# Editing a nanobody against an Opitutae toxin-antitoxin protein

The target is the cytotoxic translational repressor of a toxin-antitoxin stability system from Opitutae.

Target sequence: MESENAQTLSRRARGLYQVTFSDHSMRELNKLPVENQLDLVDKISNVTPAQLSEPDEAIGRFHREGITYYRVRAGDFRCYFEIKGDTLYAHYILHKNSLTDFIYRNKLPVTTETMVEQHKSFWKYLETLKKNDPS

Starting nanobody and first reference, numbered sequentially: QVQLVESGGGLVQAGGSLRLSCAASGFVSSIIMMNWFRRAPGKEREFVAAIRWSSDETFYTDSVQGRFTISRDHAKNTVSLQMNSLRPEDTAVYYCAALSTIGFRVFPYWGQGTRVTVSA

Here is the predicted structure of the unmutated complex.
């Protein structure tokens, strides 16, 4: 407990977010190849407010129903998160092939990952992943 | 304070062996994984090996499989990397790294690195 509080204070002093994973995203993190788990967490942990204000392929920004969501890339993996105060809350982790599979199943034209991530149906698909988690 | 301190790096001839150690201290939470990564001159950091803290299950990148062995000392919170049949391509700074959790918060930690040089 005290070690967690010290780390939280250190990150806050450096202007970094507190990183939290939902039940679903924690489960997905644990399924990743071991070599990718630390890499993904490290990339998320070093996200800064400046990076979030300038979206690009590395850090995407999406608005959905009054909420701002973000995506970071870590190799073949994508993590979708939101910012709540000083907390970065990770909602979903996907392999890039899941975006490709979504394009195919929904018969979308050849398109970029960013264009897929702007579709309302893609976000509905992500929500179904939570519903299919074992409890 | 969580600290990871590597030791055991040095100069060794090709075909030789080295044993790296990583002393972990200050963790009051659940360590998920302890890892070794390496960075060769002019290259990106790459995964070498990992051990899952709860089960001692081990993982290796293909290029070191069968030559390197990661292990832990349950009494000392120490992780080791036994490196055998070393090749010049194994020359790099080797980093100990940890992934830990408290509840739903996840924390990465890195050591400062230890240099390994394998001479032809």
């Amino acid at each position: 407990m005290e070690s967690e509080n010290a780390q939280t204070l250190s990150r806050r002093a450096r202007g970094l977010y507190q990183v939290t994973f939902s039940d679903h995203s924690m489960r997905e993190l644990n399924k990743l190849p071991v070599e990718n788990q630390l890499d993904l967490v490290d990339k998320i942990s070093n996200v800064t407010p400046a990076q979030l204000s300038e979206p690009d392929e590395a850090i995407g920004r999406f608005h959905r129903e009054g909420i701002t969501y973000y995506r970071v890339r870590a190799g073949d993996f994508r993590c979708y998160f939101e910012i709540k105060g000083d907390t970065l809350y990770a909602h979903y982790i996907l392999h890039k092939n899941s975006l490709t599979d979504f394009i195919y199943r929904n018969k979308l034209p050849v398109t970029t990952e960013t264009m897929v991530e702007q579709h309302k149906s893609f976000w509905k698909y992500l929500e179904t992943l939570k519903k299919n988690d074992p409890s | 304070q969580v600290q990871l301190v590597e030791s055991g790096g040095g100069l060794v001839q090709a075909g030789g062996s080295l044993r790296l150690s990583c002393a972990a201290s200050g963790f009051v939470s659940s360590i998920i994984m302890m890892n070794w990564f390496r960075r060769a001159p002019g290259k990106e950091r790459e995964f070498v090996a990992a051990i899952r803290w709860s089960s001692d299950e081990t993982f290796y990148t293909d290029s070191v499989q069968g030559r390197f062995t990661i292990s832990r000392d349950h009494a000392k919170n120490t992780v080791s990397l036994q490196m055998n049949s070393l090749r010049p391509e194994d020359t790099a700074v080797y980093y100990c790294a940890a992934l830990s959790t408290i509840g739903f918060r996840v924390f990465p930690y890195w050591g400062q690195g230890t240099r390994v040089t394998v001479s032809a």

All structures and outcomes here are computed predictions, untested by experiment.

## Phe104→Ser

Q: Does binding survive Phe104→Ser in the binder's CDR3?

A: Yes, and it is predicted to improve. Serine gives up the ring's contact with target Asp23 but keeps the backbone hydrogen bond to target Phe21. Binder Phe107 now reaches target Arg11, and binder Tyr109 hydrogen-bonds to target Gln7. This design becomes the reference.

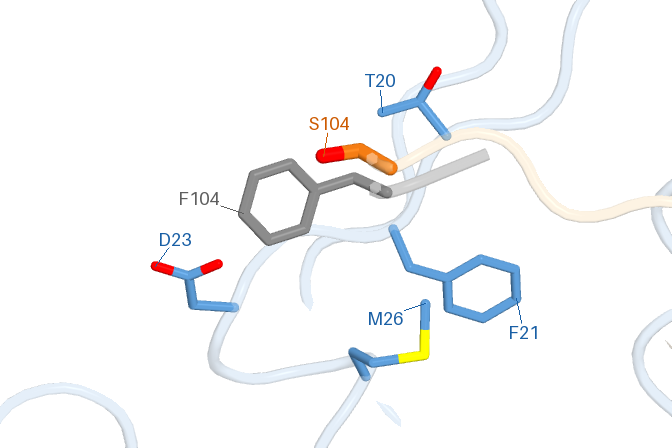
Phe104→Ser beside target Phe21 and Asp23, with the old side chain gray, the new orange and target residues blue. In every panel, a dashed line is a polar contact in that particular model; some don't hold up in repeat predictions, and the text doesn't count them.

## Ser104→Asp

Q: Claim: Ser104→Asp makes a better binder than the reference. Agree or disagree?

A: Disagree; predicted binding is about equal. Aspartate keeps the backbone bond to target Phe21 and touches target Thr20, without evident benefit. Serine stays.

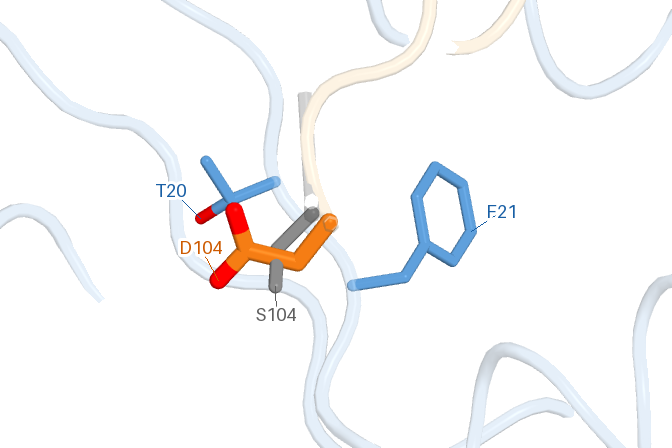
Ser104→Asp beside target Thr20 and Phe21.

## Ser104→Trp

Q: Is Ser104→Trp likely to strengthen binding?

A: No, it is predicted to weaken it. Tryptophan restores the contact with target Asp23, while binder Phe107 loses target Arg11. This echoes the starting phenylalanine, suggesting that an aromatic ring here seats the loop less well.

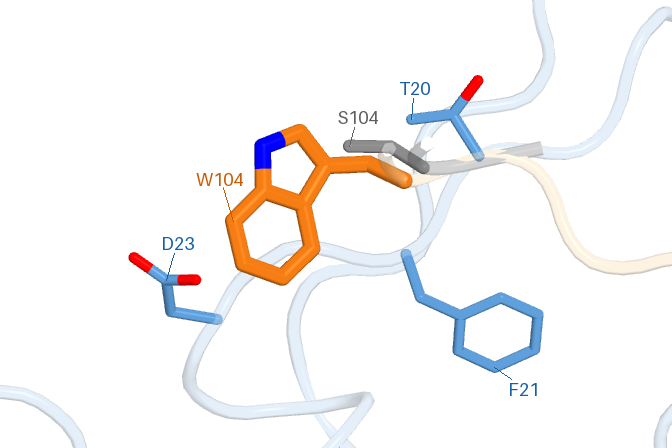
Ser104→Trp beside target Thr20, Phe21 and Asp23.

## Val106→Ile

Q: Is Val106→Ile in CDR3 harmful or helpful?

A: Very harmful, the prediction suggests. Valine pairs its backbone with target Val19 and nestles against target Phe21 and Val41. With isoleucine, the binder cannot be placed reliably. The site may be too snug for even one extra carbon.

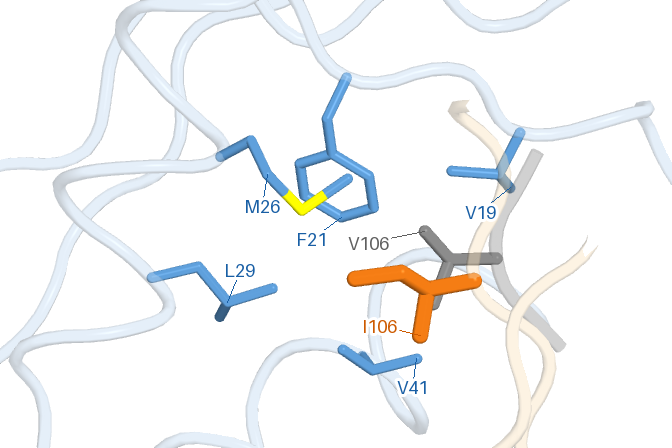
Val106→Ile among target Val19, Phe21, Met26 and Val41.

## Phe107→Asn

Q: Does binding survive Phe107→Asn in CDR3?

A: Yes, and modelled binding improves greatly. Phenylalanine lies against target Gln7 and Arg11, whereas asparagine hydrogen-bonds to target Gln7 and Gln18. A small amide seems to suit this polar patch better than a hydrophobic ring. This design becomes the reference.

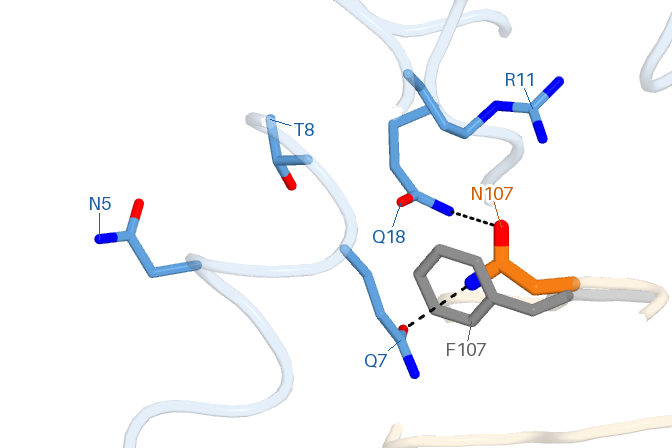
Phe107→Asn near target Gln7, Arg11 and Gln18.

## Ile102→Asn and Val106→Lys

Q: Claim: Ile102→Asn with Val106→Lys, both in CDR3, beats the reference. Agree or disagree?

A: Disagree; it is predicted to bind far worse, with no dependable arrangement on the target. In the reference, Ile102 touches target Glu4, and Val106 sits among target Phe21, Met26 and Val41. A charge in that hydrophobic cluster is a plausible cause, but neither edit is tested alone.

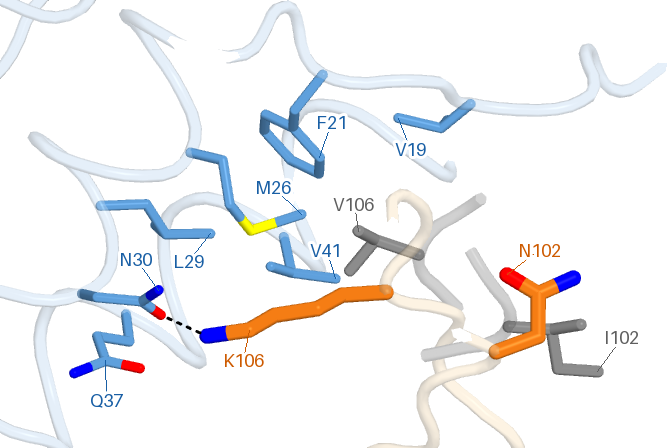
Val106→Lys and Ile102→Asn, with target Phe21, Met26 and Val41.

## Ser100→Asn and Gly103→Asn

Q: Are Ser100→Asn and Gly103→Asn together likely to strengthen binding?

A: No, computed binding is far weaker, and the binder's placement becomes uncertain. In the reference CDR3, Ser100 has no consistent partner and Gly103 only grazes target Met26, so contacts do not explain the loss. The loop's shape may be disturbed.

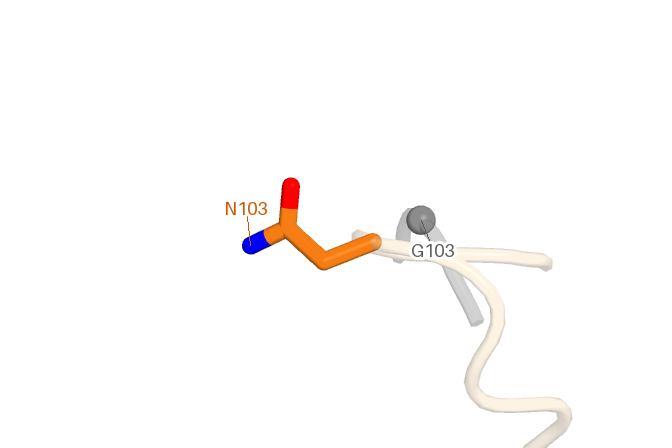
Gly103→Asn, with no target residue close enough to draw.

## Asn35→Arg

Q: Is Asn35→Arg in CDR1 harmful or helpful?

A: Severely harmful, by prediction. Asparagine rests against target Leu38, and with arginine no trustworthy complex emerges. A long, charged side chain probably fits poorly against this hydrophobic helix residue.

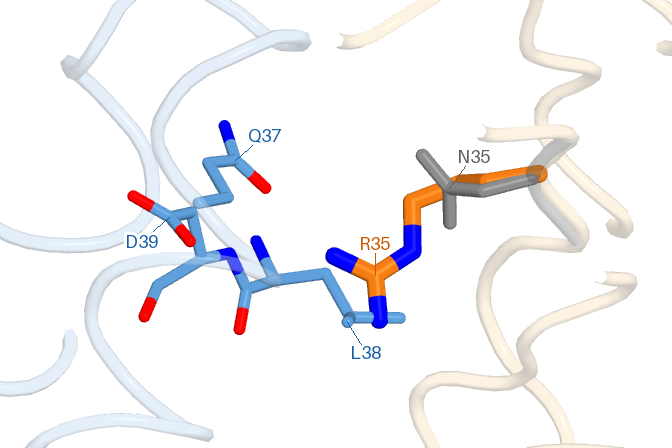
Asn35→Arg laid onto the earlier design's pose, beside target Gln37, Leu38 and Asp39.

## Thr101→Gln and Arg105→Asn

Q: Does binding survive the CDR3 pair Thr101→Gln and Arg105→Asn?

A: Yes, and it is expected to improve. Threonine has no stable partner, whereas the longer glutamine reaches target Met26. Binder Asn105 keeps arginine's contacts with target Glu4 and Gln18 but trades a hydrogen bond to target Thr8 for one to Gln7, which loses its bonds to binder Asn107 and Tyr109. Either edit could be responsible, and both enter the new reference.

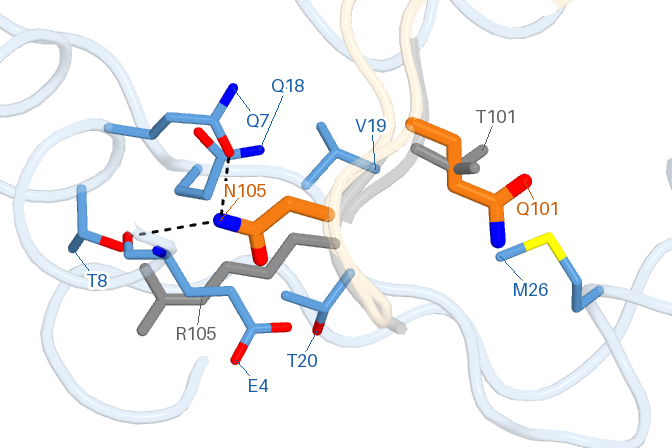
Arg105→Asn and Thr101→Gln, with target Glu4, Gln7, Gln18 and Met26.

## Ile102→Arg

Q: Claim: Ile102→Arg improves on the reference. Agree or disagree?

A: Disagree; modelled binding is worse. Arginine replaces isoleucine's contacts at target Glu2 and Gln7 with a salt bridge to target Glu4. Binder Gln1 and Phe27 also let go of target Glu2, and these losses may outweigh the new charge pair.

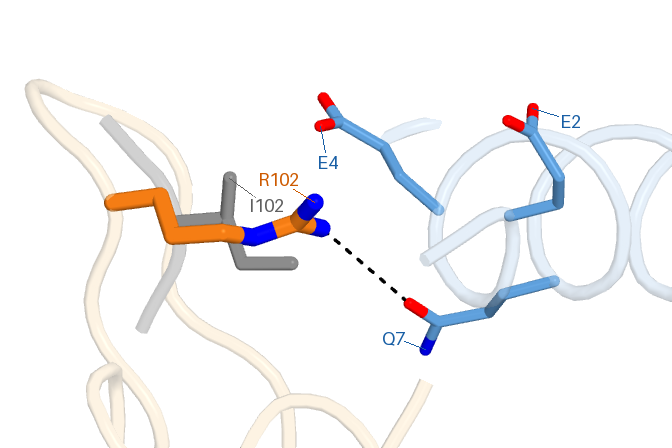
Ile102→Arg near target Glu2, Glu4 and Gln7.

## Arg52→Phe

Q: Is Arg52→Phe in CDR2 likely to strengthen binding?

A: No, predicted binding weakens. The ring settles against target Val34, which arginine only brushes, but binder Met33 loses Val34 and binder Phe37 loses target Leu38. The new packing may displace the old.

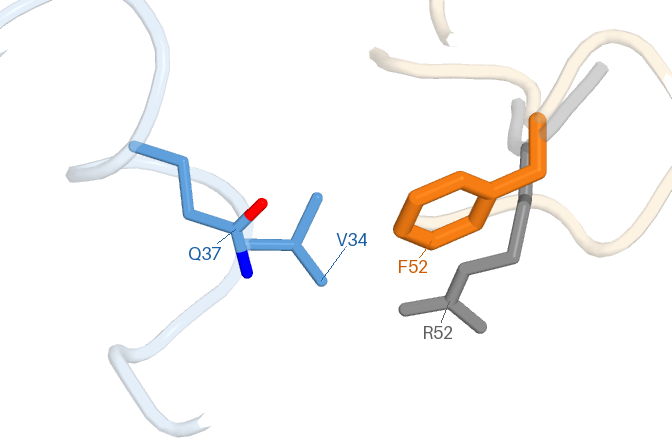
Arg52→Phe beside target Val34 and Gln37.

## Ser104→Asn

Q: Is Ser104→Asn harmful or helpful?

A: Neither, according to the prediction. Asparagine keeps serine's backbone bonds, adds hydrogen bonds to target Phe21 and Asp23, and touches target Met26. The new bonds may merely replace bonds to water. Serine stays.

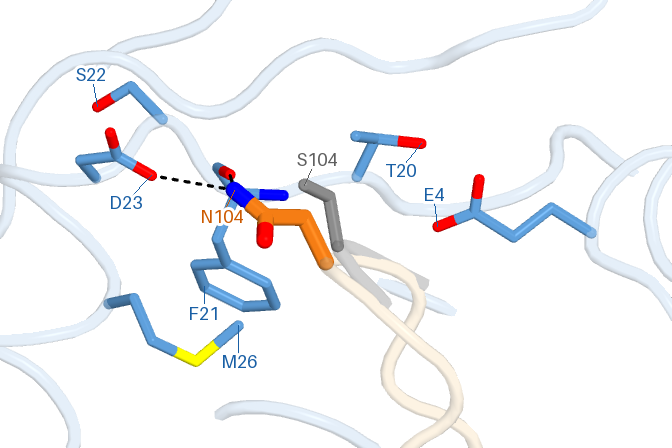
Ser104→Asn among target Glu4, Phe21, Asp23 and Met26.

## Phe27→Tyr

Q: Does binding survive Phe27→Tyr in CDR1 intact?

A: Yes, it is predicted to be about unchanged. Both rings lie against target Met1 and Glu2, and the added hydroxyl gains no contact. The reference keeps phenylalanine.

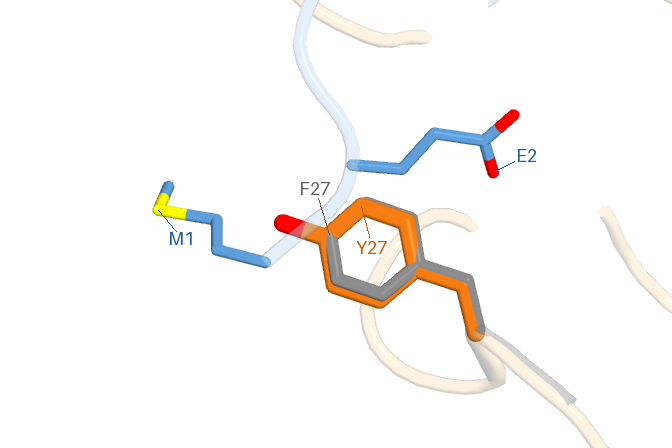
Phe27→Tyr beside target Met1 and Glu2.

## Gly103→Pro

Q: Claim: Gly103→Pro binds better than the reference. Agree or disagree?

A: Disagree; computed binding is far worse. Glycine skims target Glu4, while proline finds no lasting contact. Farther away, binder Arg45 loses its salt bridge to target Asp39, and binder Gln1 its bond to target Ser10. Proline's constrained backbone may reshape CDR3 and shift the binder.

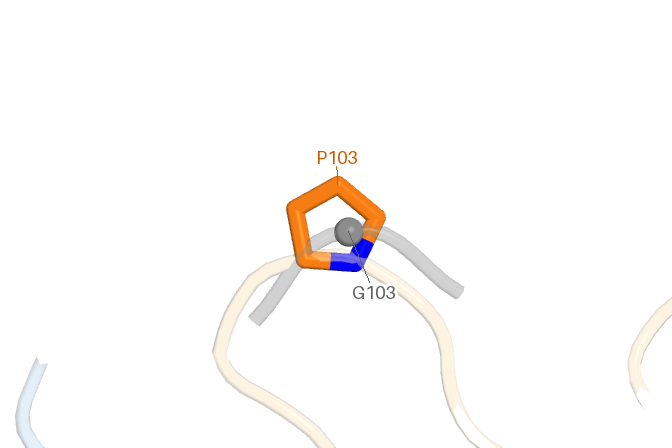
Gly103→Pro, with the old binder laid onto the new pose and no target residue near enough to draw.

## Phe59→Ile

Q: Is Phe59→Ile in CDR2 likely to strengthen binding?

A: No, it is modelled as neutral. Both side chains touch target Val34, so hydrophobic contact without a ring seems sufficient. Phenylalanine stays.

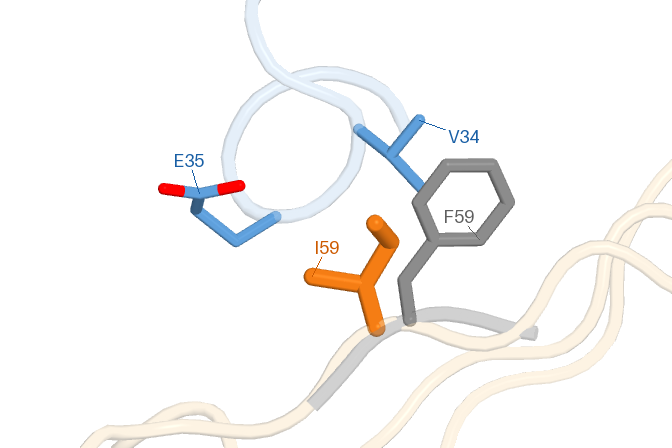
Phe59→Ile beside target Val34 and Glu35.

## Gly103→Arg

Q: Is Gly103→Arg harmful or helpful?

A: Neither, as computed. Arginine gains a salt bridge to target Glu4 while binder Ser104 loses its backbone bond to that residue, perhaps an even trade. Since a large side chain is tolerated, proline's problem is probably backbone geometry. Glycine stays.

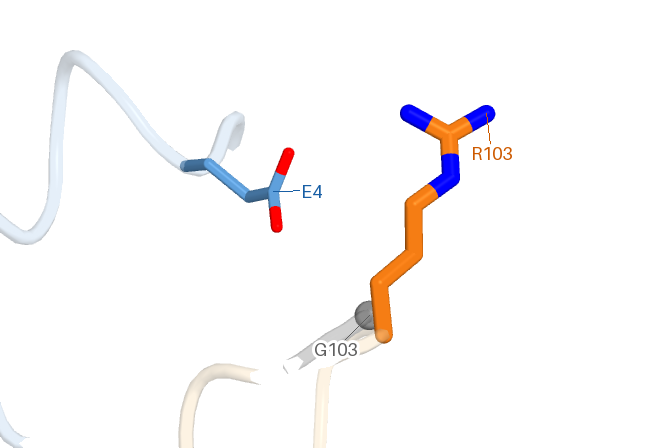
Gly103→Arg beside target Glu4.

## Pro108→Lys

Q: Does binding survive Pro108→Lys in CDR3 intact?

A: No, it is predicted to weaken sharply. Proline fits against target Val41, Asp42 and Ser45, whereas lysine makes only glancing contact with target Leu38 and Asp42. Binder Arg45 also loses its salt bridges to target Asp39 and Asp42. A compact fit appears to matter more here than an added positive charge.

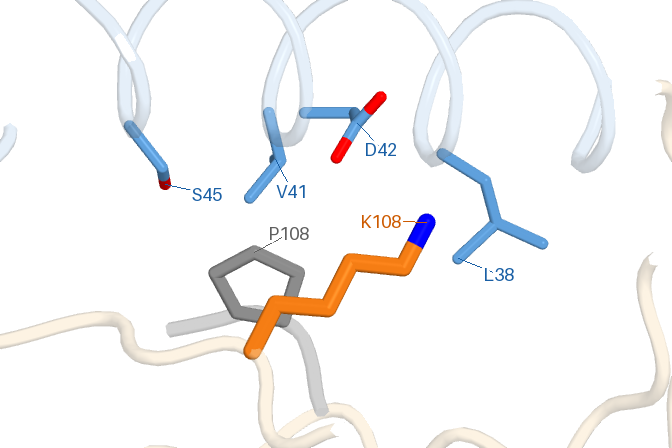
Pro108→Lys beside target Leu38, Val41, Asp42 and Ser45.

## What this target wants from a binder

The best design in the series carries Thr101→Gln, Phe104→Ser, Arg105→Asn and Phe107→Asn, and is predicted to bind far better than the start.

Its sequence: QVQLVESGGGLVQAGGSLRLSCAASGFVSSIIMMNWFRRAPGKEREFVAAIRWSSDETFYTDSVQGRFTISRDHAKNTVSLQMNSLRPEDTAVYYCAALSQIGSNVNPYWGQGTRVTVSA

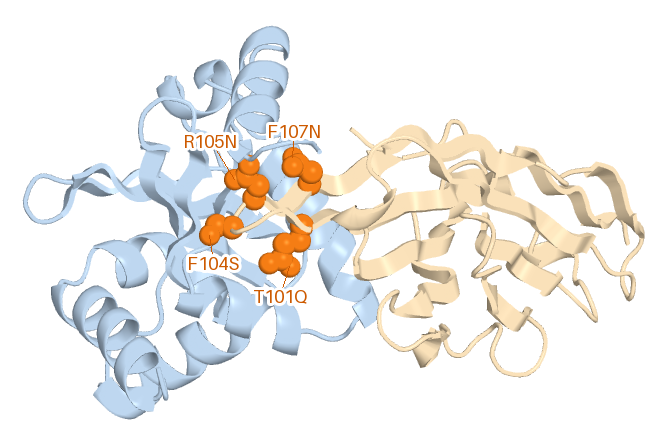
The final complex, with the target pale blue, the binder pale orange and side chains that differ from the start as orange spheres.

The predictions favor a CDR3 that pairs with the target's strand, backbone to backbone, through binder Ser104 and Val106. Position 104 does best with a small polar side chain, with serine, aspartate and asparagine each faring much like its reference or better. Valine suits 106, against target Phe21, Met26 and Val41. Asparagine at 107, facing the target's glutamines, gives the largest predicted gain, while binder Gln101 and Asn105 are supported only as a pair.

Along the target helix from Val34 to Ser45, the predictions favor close packing from binder Met33, Asn35, Phe37, Leu99, Pro108 and Trp110, with binder Arg45 bridging to target Asp39 and Asp42. Binder position 59 accepts phenylalanine or isoleucine. At the target's N-terminus, binder position 27 accepts phenylalanine or tyrosine, and 102 prefers isoleucine to arginine.

In the binder, the predictions disfavor aromatic rings at 104, phenylalanine at 52, extra bulk at 106, proline at 103, and long positive side chains at 35 or 108. An added salt bridge or hydrogen bond is not enough to improve predicted binding, so judge each new contact alongside what the rest of the interface gives up.